# Substitutions in a minibinder against COMM domain-containing protein 6

The target was COMM domain-containing protein 6 from Parabasalia.

Target sequence: MLSQQEIKDNMVRFESISTEEAAQLAGVVLDHIQLKSNLSQMLAGLEFSDTSTKQILADTILSFINRLLQSRTATSDCSPLLKQAGLNDEYSEVISKVISNRLDTVVKDLAEKSSGDKLQDLEWRFGLTAASSTGAGTPFIQMRLQFENIQPVSIEMGMTEFYEFAADIKRIQAQMSNTLNI

Starting binder: MTRKEALDLLADRLAEIFGINPKSVSDAMLDDMFKLLLKMMDMTVEEIEARAKKNPKDKDGWYPINFEGDN

The predicted pose of the binder on its target:
């Protein structure tokens, strides 16, 4: 994975290809991530007017997307982040559109292919924090997720956090109920 | 929104809160979680505590997602 400085140094090289070619390159990188295919082999199938920089530019986009995923940045508009990384406005808009249209689906597909981490059960517990000299304990909810082949995950919520979480879920469920049957 | 879109949003919200892969949660588990949360939202803290003590699942006091009599 390229460093942040290496990404920045390579961004000027996008001027050697068209914006249409840059969009194709971003699409191939996303296909590589989604299908876990060989990137160099997929790039060999692209016919660019300038083939000398194709691999470097693909590696640059790949490194940018990986950093985006690690930062948990919203994918709705990554154009400002591409500009901050050194890409000019025209290329940033084109590449950002490709990423915004596809990245969520790619991430979900990768997650589905992780067999053996399927959620098998959810367990819950009610508790009170330890009482102190200043007052009674504070109520909380614990939830434990049991998976097929990985160790359990546990979280703890105070009652305020728990009711906020439940309200969010209820709002989404209500939106589902209001959808026209098609 | 479509049903599929709503289920995807629900799975994403659960994944964010629990720090898990959204594809790890089946539609059946989502339905069970809705049932649990809706019941608990209507309960006082005292009622939740009383229900939790009624039927402990294991030696550490963990309870299944479904209350006794729910599927």
């Amino acid at each position: 994975m390229l460093s942040q400085q290496e990404i920045k140094d390579n961004m000027v090289r996008f001027e050697s290809i068209s914006t249409e070619e840059a969009a194709q390159l971003a699409g191939v990188v996303l296909d590589h991530i989604q299908l876990k295919s060989n990137l160099s082999q997929m790039l060999a199938g692209l016919e660019f007017s300038d083939t000398s920089t194709k691999q470097i530019l693909a590696d640059t986009i790949l490194s940018f997307i990986n950093r985006l995923l690690q930062s948990r940045t919203a994918t709705s508009d990554c154009s400002p982040l591409l500009k901050q990384a050194g890409l000019n406005d025209e290329y940033s808009e084109v590449i950002s559109k490709v990423i915004s249209n596809r990245l969520d689906t790619v991430v979900k597909d990768l997650a589905e292919k992780s067999s053996g981490d399927k959620l098998q059960d959810l367990e819950w517990r009610f508790g009170l924090t330890a009482a102190s000299s200043t007052g009674a304990g504070t109520p909380f909810i614990q939830m434990r997720l049991q998976f097929e082949n990985i160790q359990p995950v546990s979280i703890e919520m105070g009652m305020t956090e728990f009711y906020e979480f439940a309200a969010d879920i209820k709002r989404i469920q209500a939106q589902m109920s209001n959808t026209l049957n098609i | 929104m479509t049903r599929k879109e709503a289920l995807d949003l629900l799975a994403d919200r659960l994944a964010e809160i629990f720090g898990i892969n959204p594809k790890s949660v089946s539609d059946a588990m989502l339905d069970d979680m809705f049932k649990l949360l809706l019941k608990m939202m209507d309960m006082t803290v005292e009622e939740i505590e009383a229900r939790a003590k009624k039927n402990p699942k294991d030696k550490d006091g963990w309870y299944p997602i479904n209350f006794e009599g729910d599927n």

All structures and effects described here were computed by prediction, and none was measured.

## Contacts with the target's strands

The first step combined S24V and W62Q in the loops of the starting binder, the initial parent. S24 had hydrogen-bonded to the backbone of target D117 and L119, while W62 had lain across target strand residues E123 to R125 and Q142 to R144. The pair was predicted to be neutral and was not kept. V24 only grazed the target and Q62 found no stable partner, but the binder shifted, and new contacts from its helix 2 may have compensated.

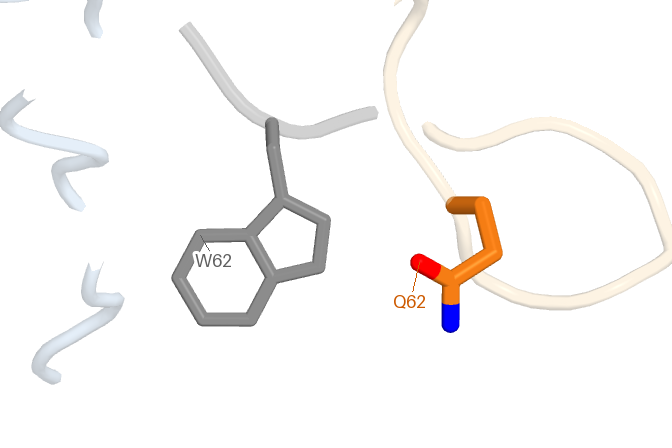
W62Q, with the old side chain gray and the new one orange; target residues, blue in other close-ups, are too distant to be drawn. Only one of the repeated predictions is pictured each time, with dashes for its possible hydrogen bonds; the description keeps to bonds found in a majority of the models.

F18Y and M29E came next. Binder F18, in helix 1, had rested against target M143, L145 and I155, and binder M29, in helix 2, against target L119 and D121. The variant came out behind in the prediction. It could not be placed reliably on the target; added polarity at either largely hydrophobic site may have been responsible.

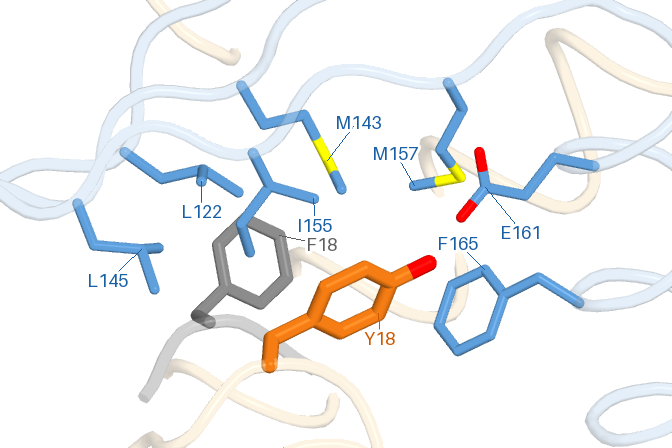
F18Y, shown with target residues including M143, L145, I155 and F165.

F18R changed only the ring facing target M143, L145 and I155. This substitution was predicted to be deleterious. Again no dependable binding mode emerged, probably because this nonpolar patch accommodates a charge poorly.

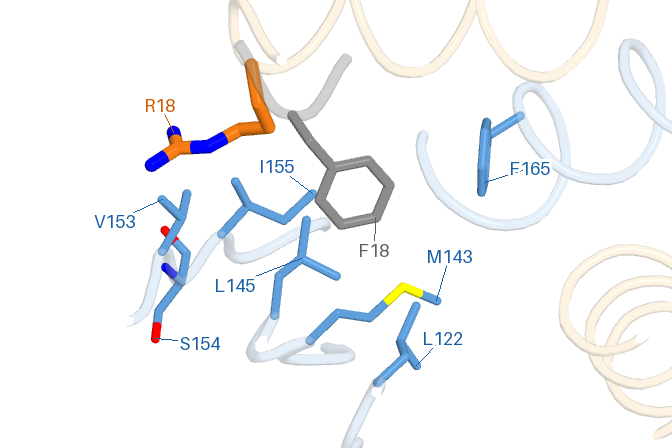
F18R, overlaid on the parent's pose near target M143, L145, I155 and F165.

## The target's helical face and the binder's C-terminal loop

M41G removed a helix 2 side chain that had leaned on target A166 and K170. It came out far ahead in the prediction, and the variant became the parent. The G41 backbone hydrogen-bonded to target K170, binder D42 formed a salt bridge with the same lysine, and binder L38 reached target I169. Losing bulk probably let helix 2 settle more comfortably against the target helix.

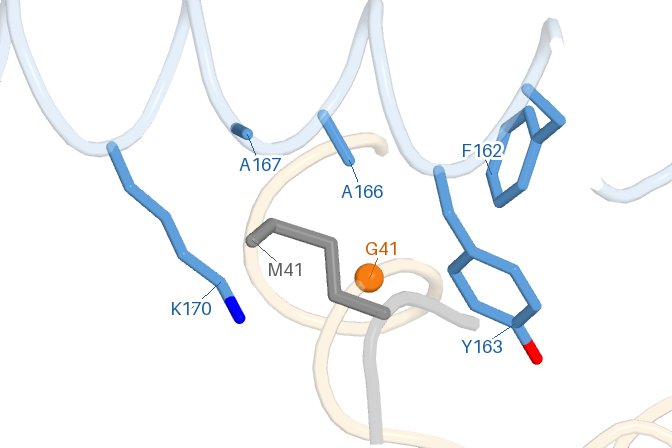
M41G beside target F162, Y163, A166, A167 and K170.

In the binder's C-terminal loop, Y63P replaced a residue that had both packed against target W124 and hydrogen-bonded to its backbone. The predicted effect was neutral, leaving the parent in place. P63 merely brushed target R125, and binder I65 lost its backbone bond to target L122. Binder I48 and A52 now met target W124, which may have offset those losses.

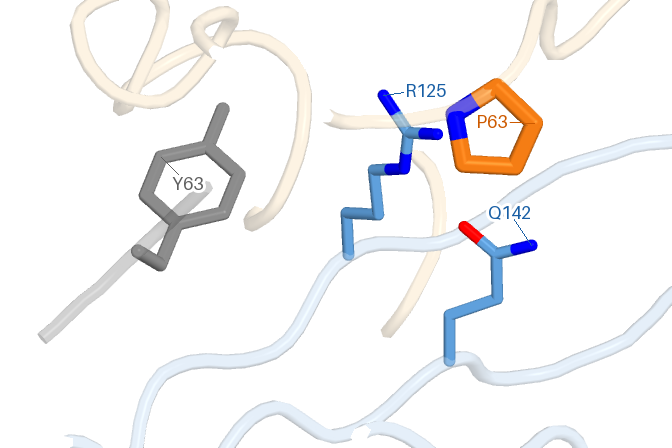
Y63P with target R125 and Q142.

R3M altered a helix 1 residue that had rested on target M176. The variant came out level with the parent in the prediction and was set aside. M3 touched the same methionine, suggesting that this contact did not need a positive charge.

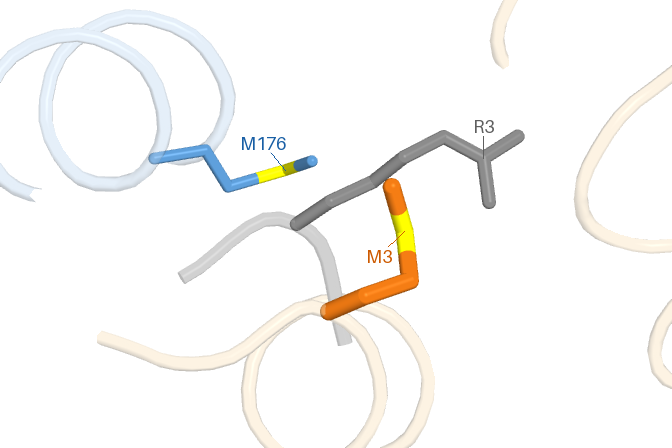
R3M next to target M176.

Further along helix 1, L9D put a carboxylate where leucine had contacted target I172. It was predicted to be neutral and was not retained. D9 hardly reached the isoleucine, so the original hydrophobic contact probably contributed little.

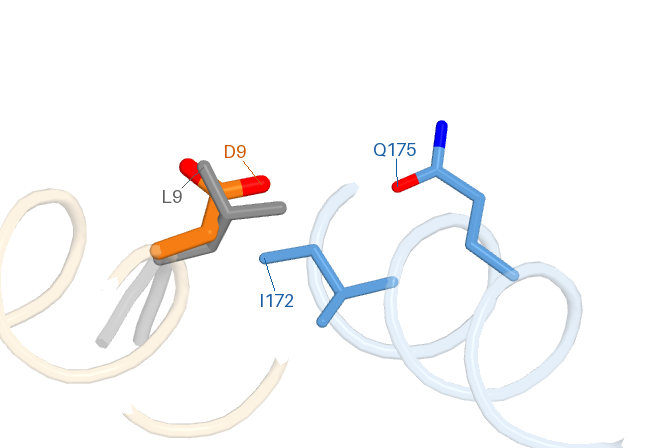
L9D with target I172 and Q175.

W62R exchanged the tryptophan that had spanned target E123 to R125 and Q142 to R144. The prediction put it about even with the parent, which was kept. R62 lay against target F140, hydrogen-bonded to target Q142 and formed a salt bridge with target E156. Binder D60 and Y63 lost backbone hydrogen bonds, possibly cancelling these gains.

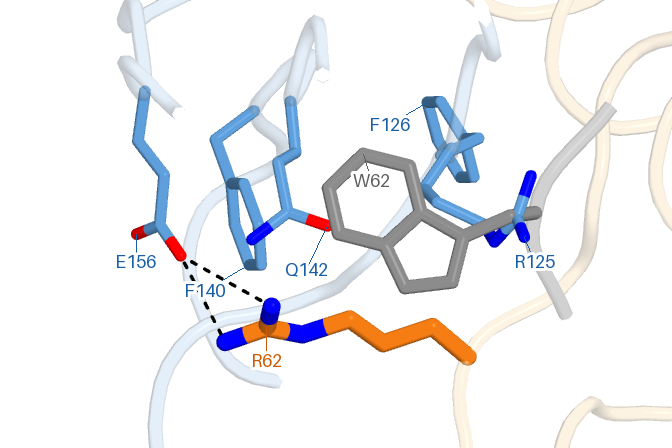
W62R among target R125, F126, F140, Q142 and E156.

The next step paired I17R with W62L. Binder I17 had touched target F165, and binder W62 had covered the strands around target R125 and Q142. Together the substitutions were predicted to be beneficial, and both were carried forward. R17 kept the contact with target F165 and added a salt bridge to target D168, as suits a long aliphatic chain with a charged tip. L62 settled on target R125, F140 and Q142. The binder also shifted, bringing its F18 against target M157 and F165, while its G41 lost the bond to target K170. Either substitution, or both, could have produced the gain.

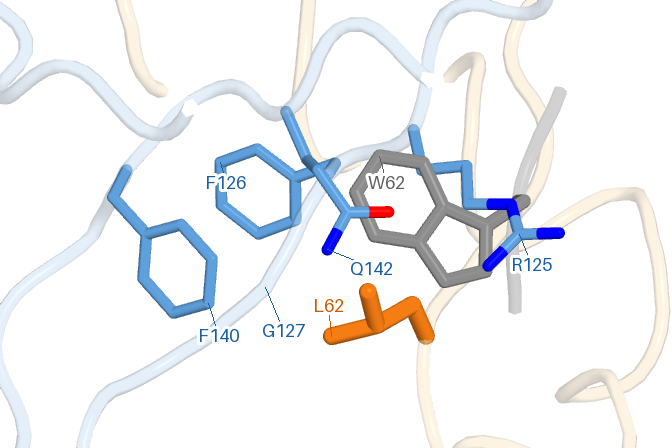
W62L with target R125, F126, G127, F140 and Q142.

## In and around binder helices 1 and 2

G19T and G41I gave side chains to two binder glycines. G19 had shared a backbone hydrogen bond with target Q70, and G41 had only skimmed target F162, Y163 and A166. This variant came out behind the parent in the prediction. T19 made no lasting contact, and although I41 packed against target A166, A167 and K170, binder L38 lost target I169. Renewed bulk at position 41 would fit the M41G result, but G19T may have contributed as well.

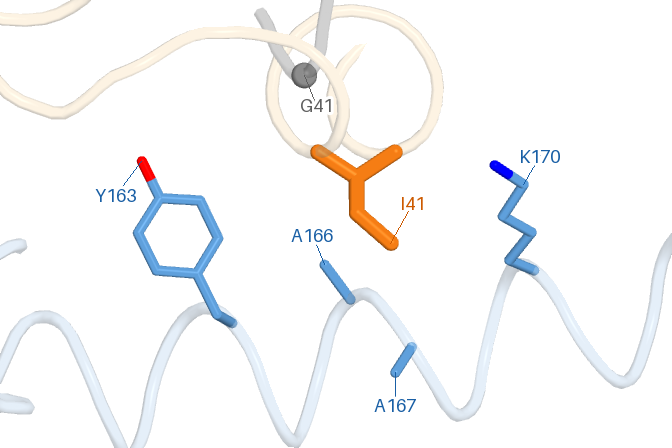
G41I facing target Y163, A166, A167 and K170.

T2I was then combined with F18L. Binder T2 had lightly touched target M176, whereas binder F18 had nestled among target M143, I155, M157 and F165. The pair was predicted to be deleterious. L18 reached only target M143 and I155, I2 had no stable partner, and binder M1 lost its hold on target Q175. Leucine may have underfilled the hydrophobic patch, though its effect could not be separated from that of T2I.

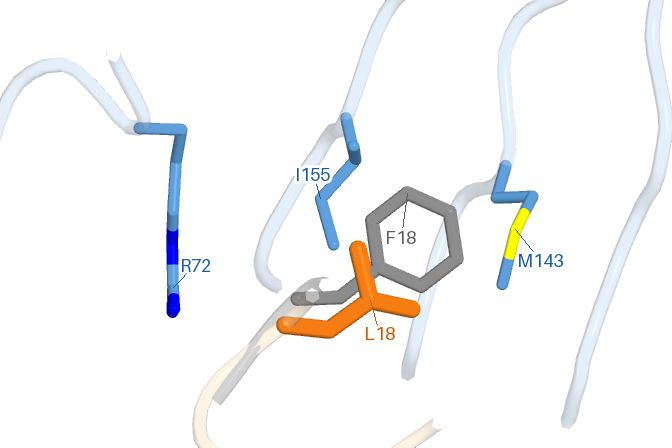
F18L with target R72, M143 and I155.

R3E reversed the charge of the binder residue lying on target M176. The result was neutral in the prediction, and the parent stood. E3 preserved the contact, as methionine had, suggesting that the aliphatic part of a long side chain sufficed here.

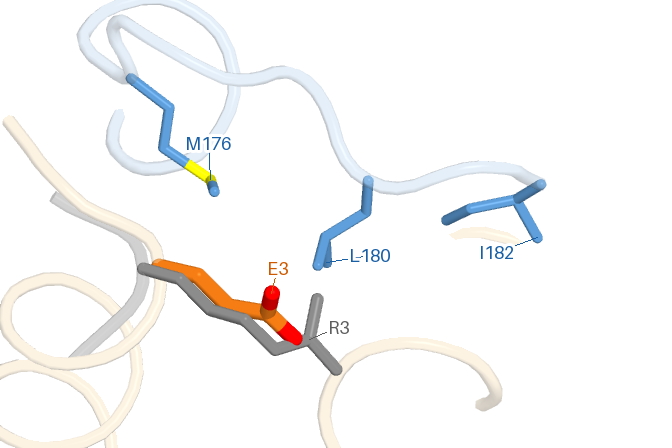
R3E near target M176, L180 and I182.

In helix 2, L37I was tested with D42S. Binder L37 had contacted target W124, F162, F165 and I169, and binder D42 had paired with target K170. The variant came out level in the prediction and was not adopted. I37 traded target F162 for A166 and kept the other partners, while S42 lost the salt bridge. That bridge was therefore probably dispensable, unless the isoleucine made up for it.

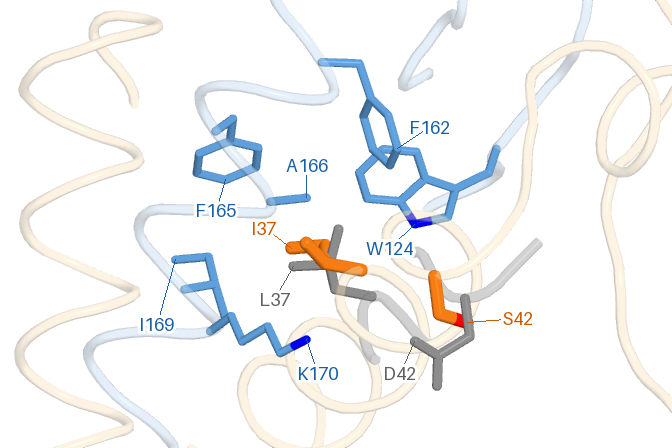
L37I and D42S with target W124, F162, F165, A166, I169 and K170.

L38R replaced a leucine that had sat against target I169, K170 and Q173. This single substitution was predicted to be deleterious. R38 kept only a glancing contact with target Q173, and binder L10 lost target F165. Arginine probably sacrificed hydrophobic packing, and its charge may have been unwelcome beside target K170.

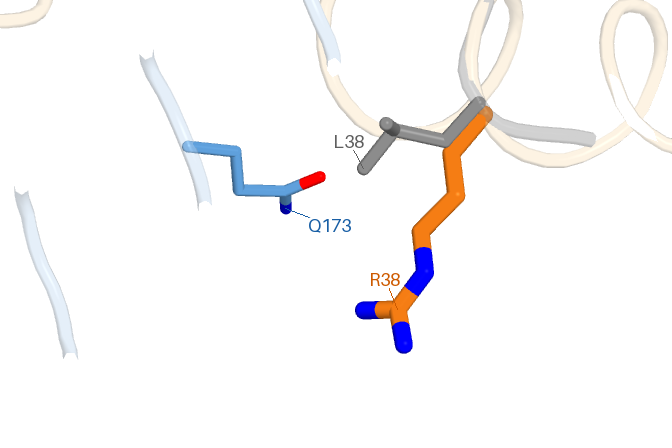
L38R beside target Q173.

L36Q introduced an amide where leucine had packed against target W124. It came out ahead in the prediction and was kept. Q36 still lay against the tryptophan and now also hydrogen-bonded to it, a combination that plausibly explained the gain. Elsewhere, binder F67 gained contact with target W124, and binder S24 hydrogen-bonded to the backbone of target D117.

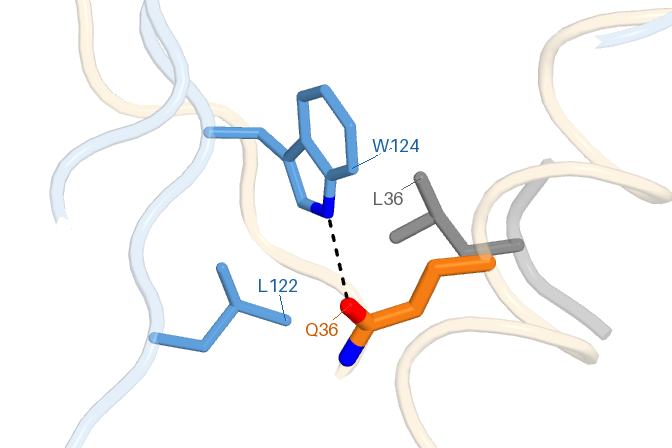
L36Q with target L122 and W124.

## The interface as a whole

The best design carried I17R, L36Q, M41G and W62L. It came out far ahead of the starting binder in the prediction, with a confidently modelled interface.

Final binder: MTRKEALDLLADRLAERFGINPKSVSDAMLDDMFKQLLKMGDMTVEEIEARAKKNPKDKDGLYPINFEGDN

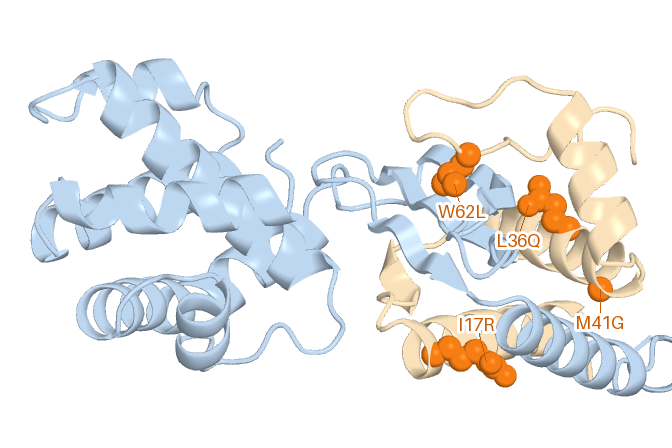
The final complex, with the target pale blue, the binder pale orange and the side chains that differ from the start as orange spheres.

The predictions favored a binder that covered the hydrophobic surface of the target's strands and helix. Binder position 18 did best as phenylalanine, reaching target M143, I155, M157 and F165. On helix 2, leucine was preferred to arginine at position 38, leucine or isoleucine served at 37, and glycine was strongly preferred to methionine at 41, where the two helices approached closely.

Polar side chains featured in the favored variants where they kept existing packing and added a bond: binder Q36 at target W124, and binder R17 at target F165 and D168, the latter tested only alongside W62L. Binder positions 3, 9, 62 and 63 tolerated very different residues. The predictions argued against bulk at position 41 and positive charge at 18 or 38, and, less certainly because the substitutions were paired, against a smaller or more polar replacement for F18.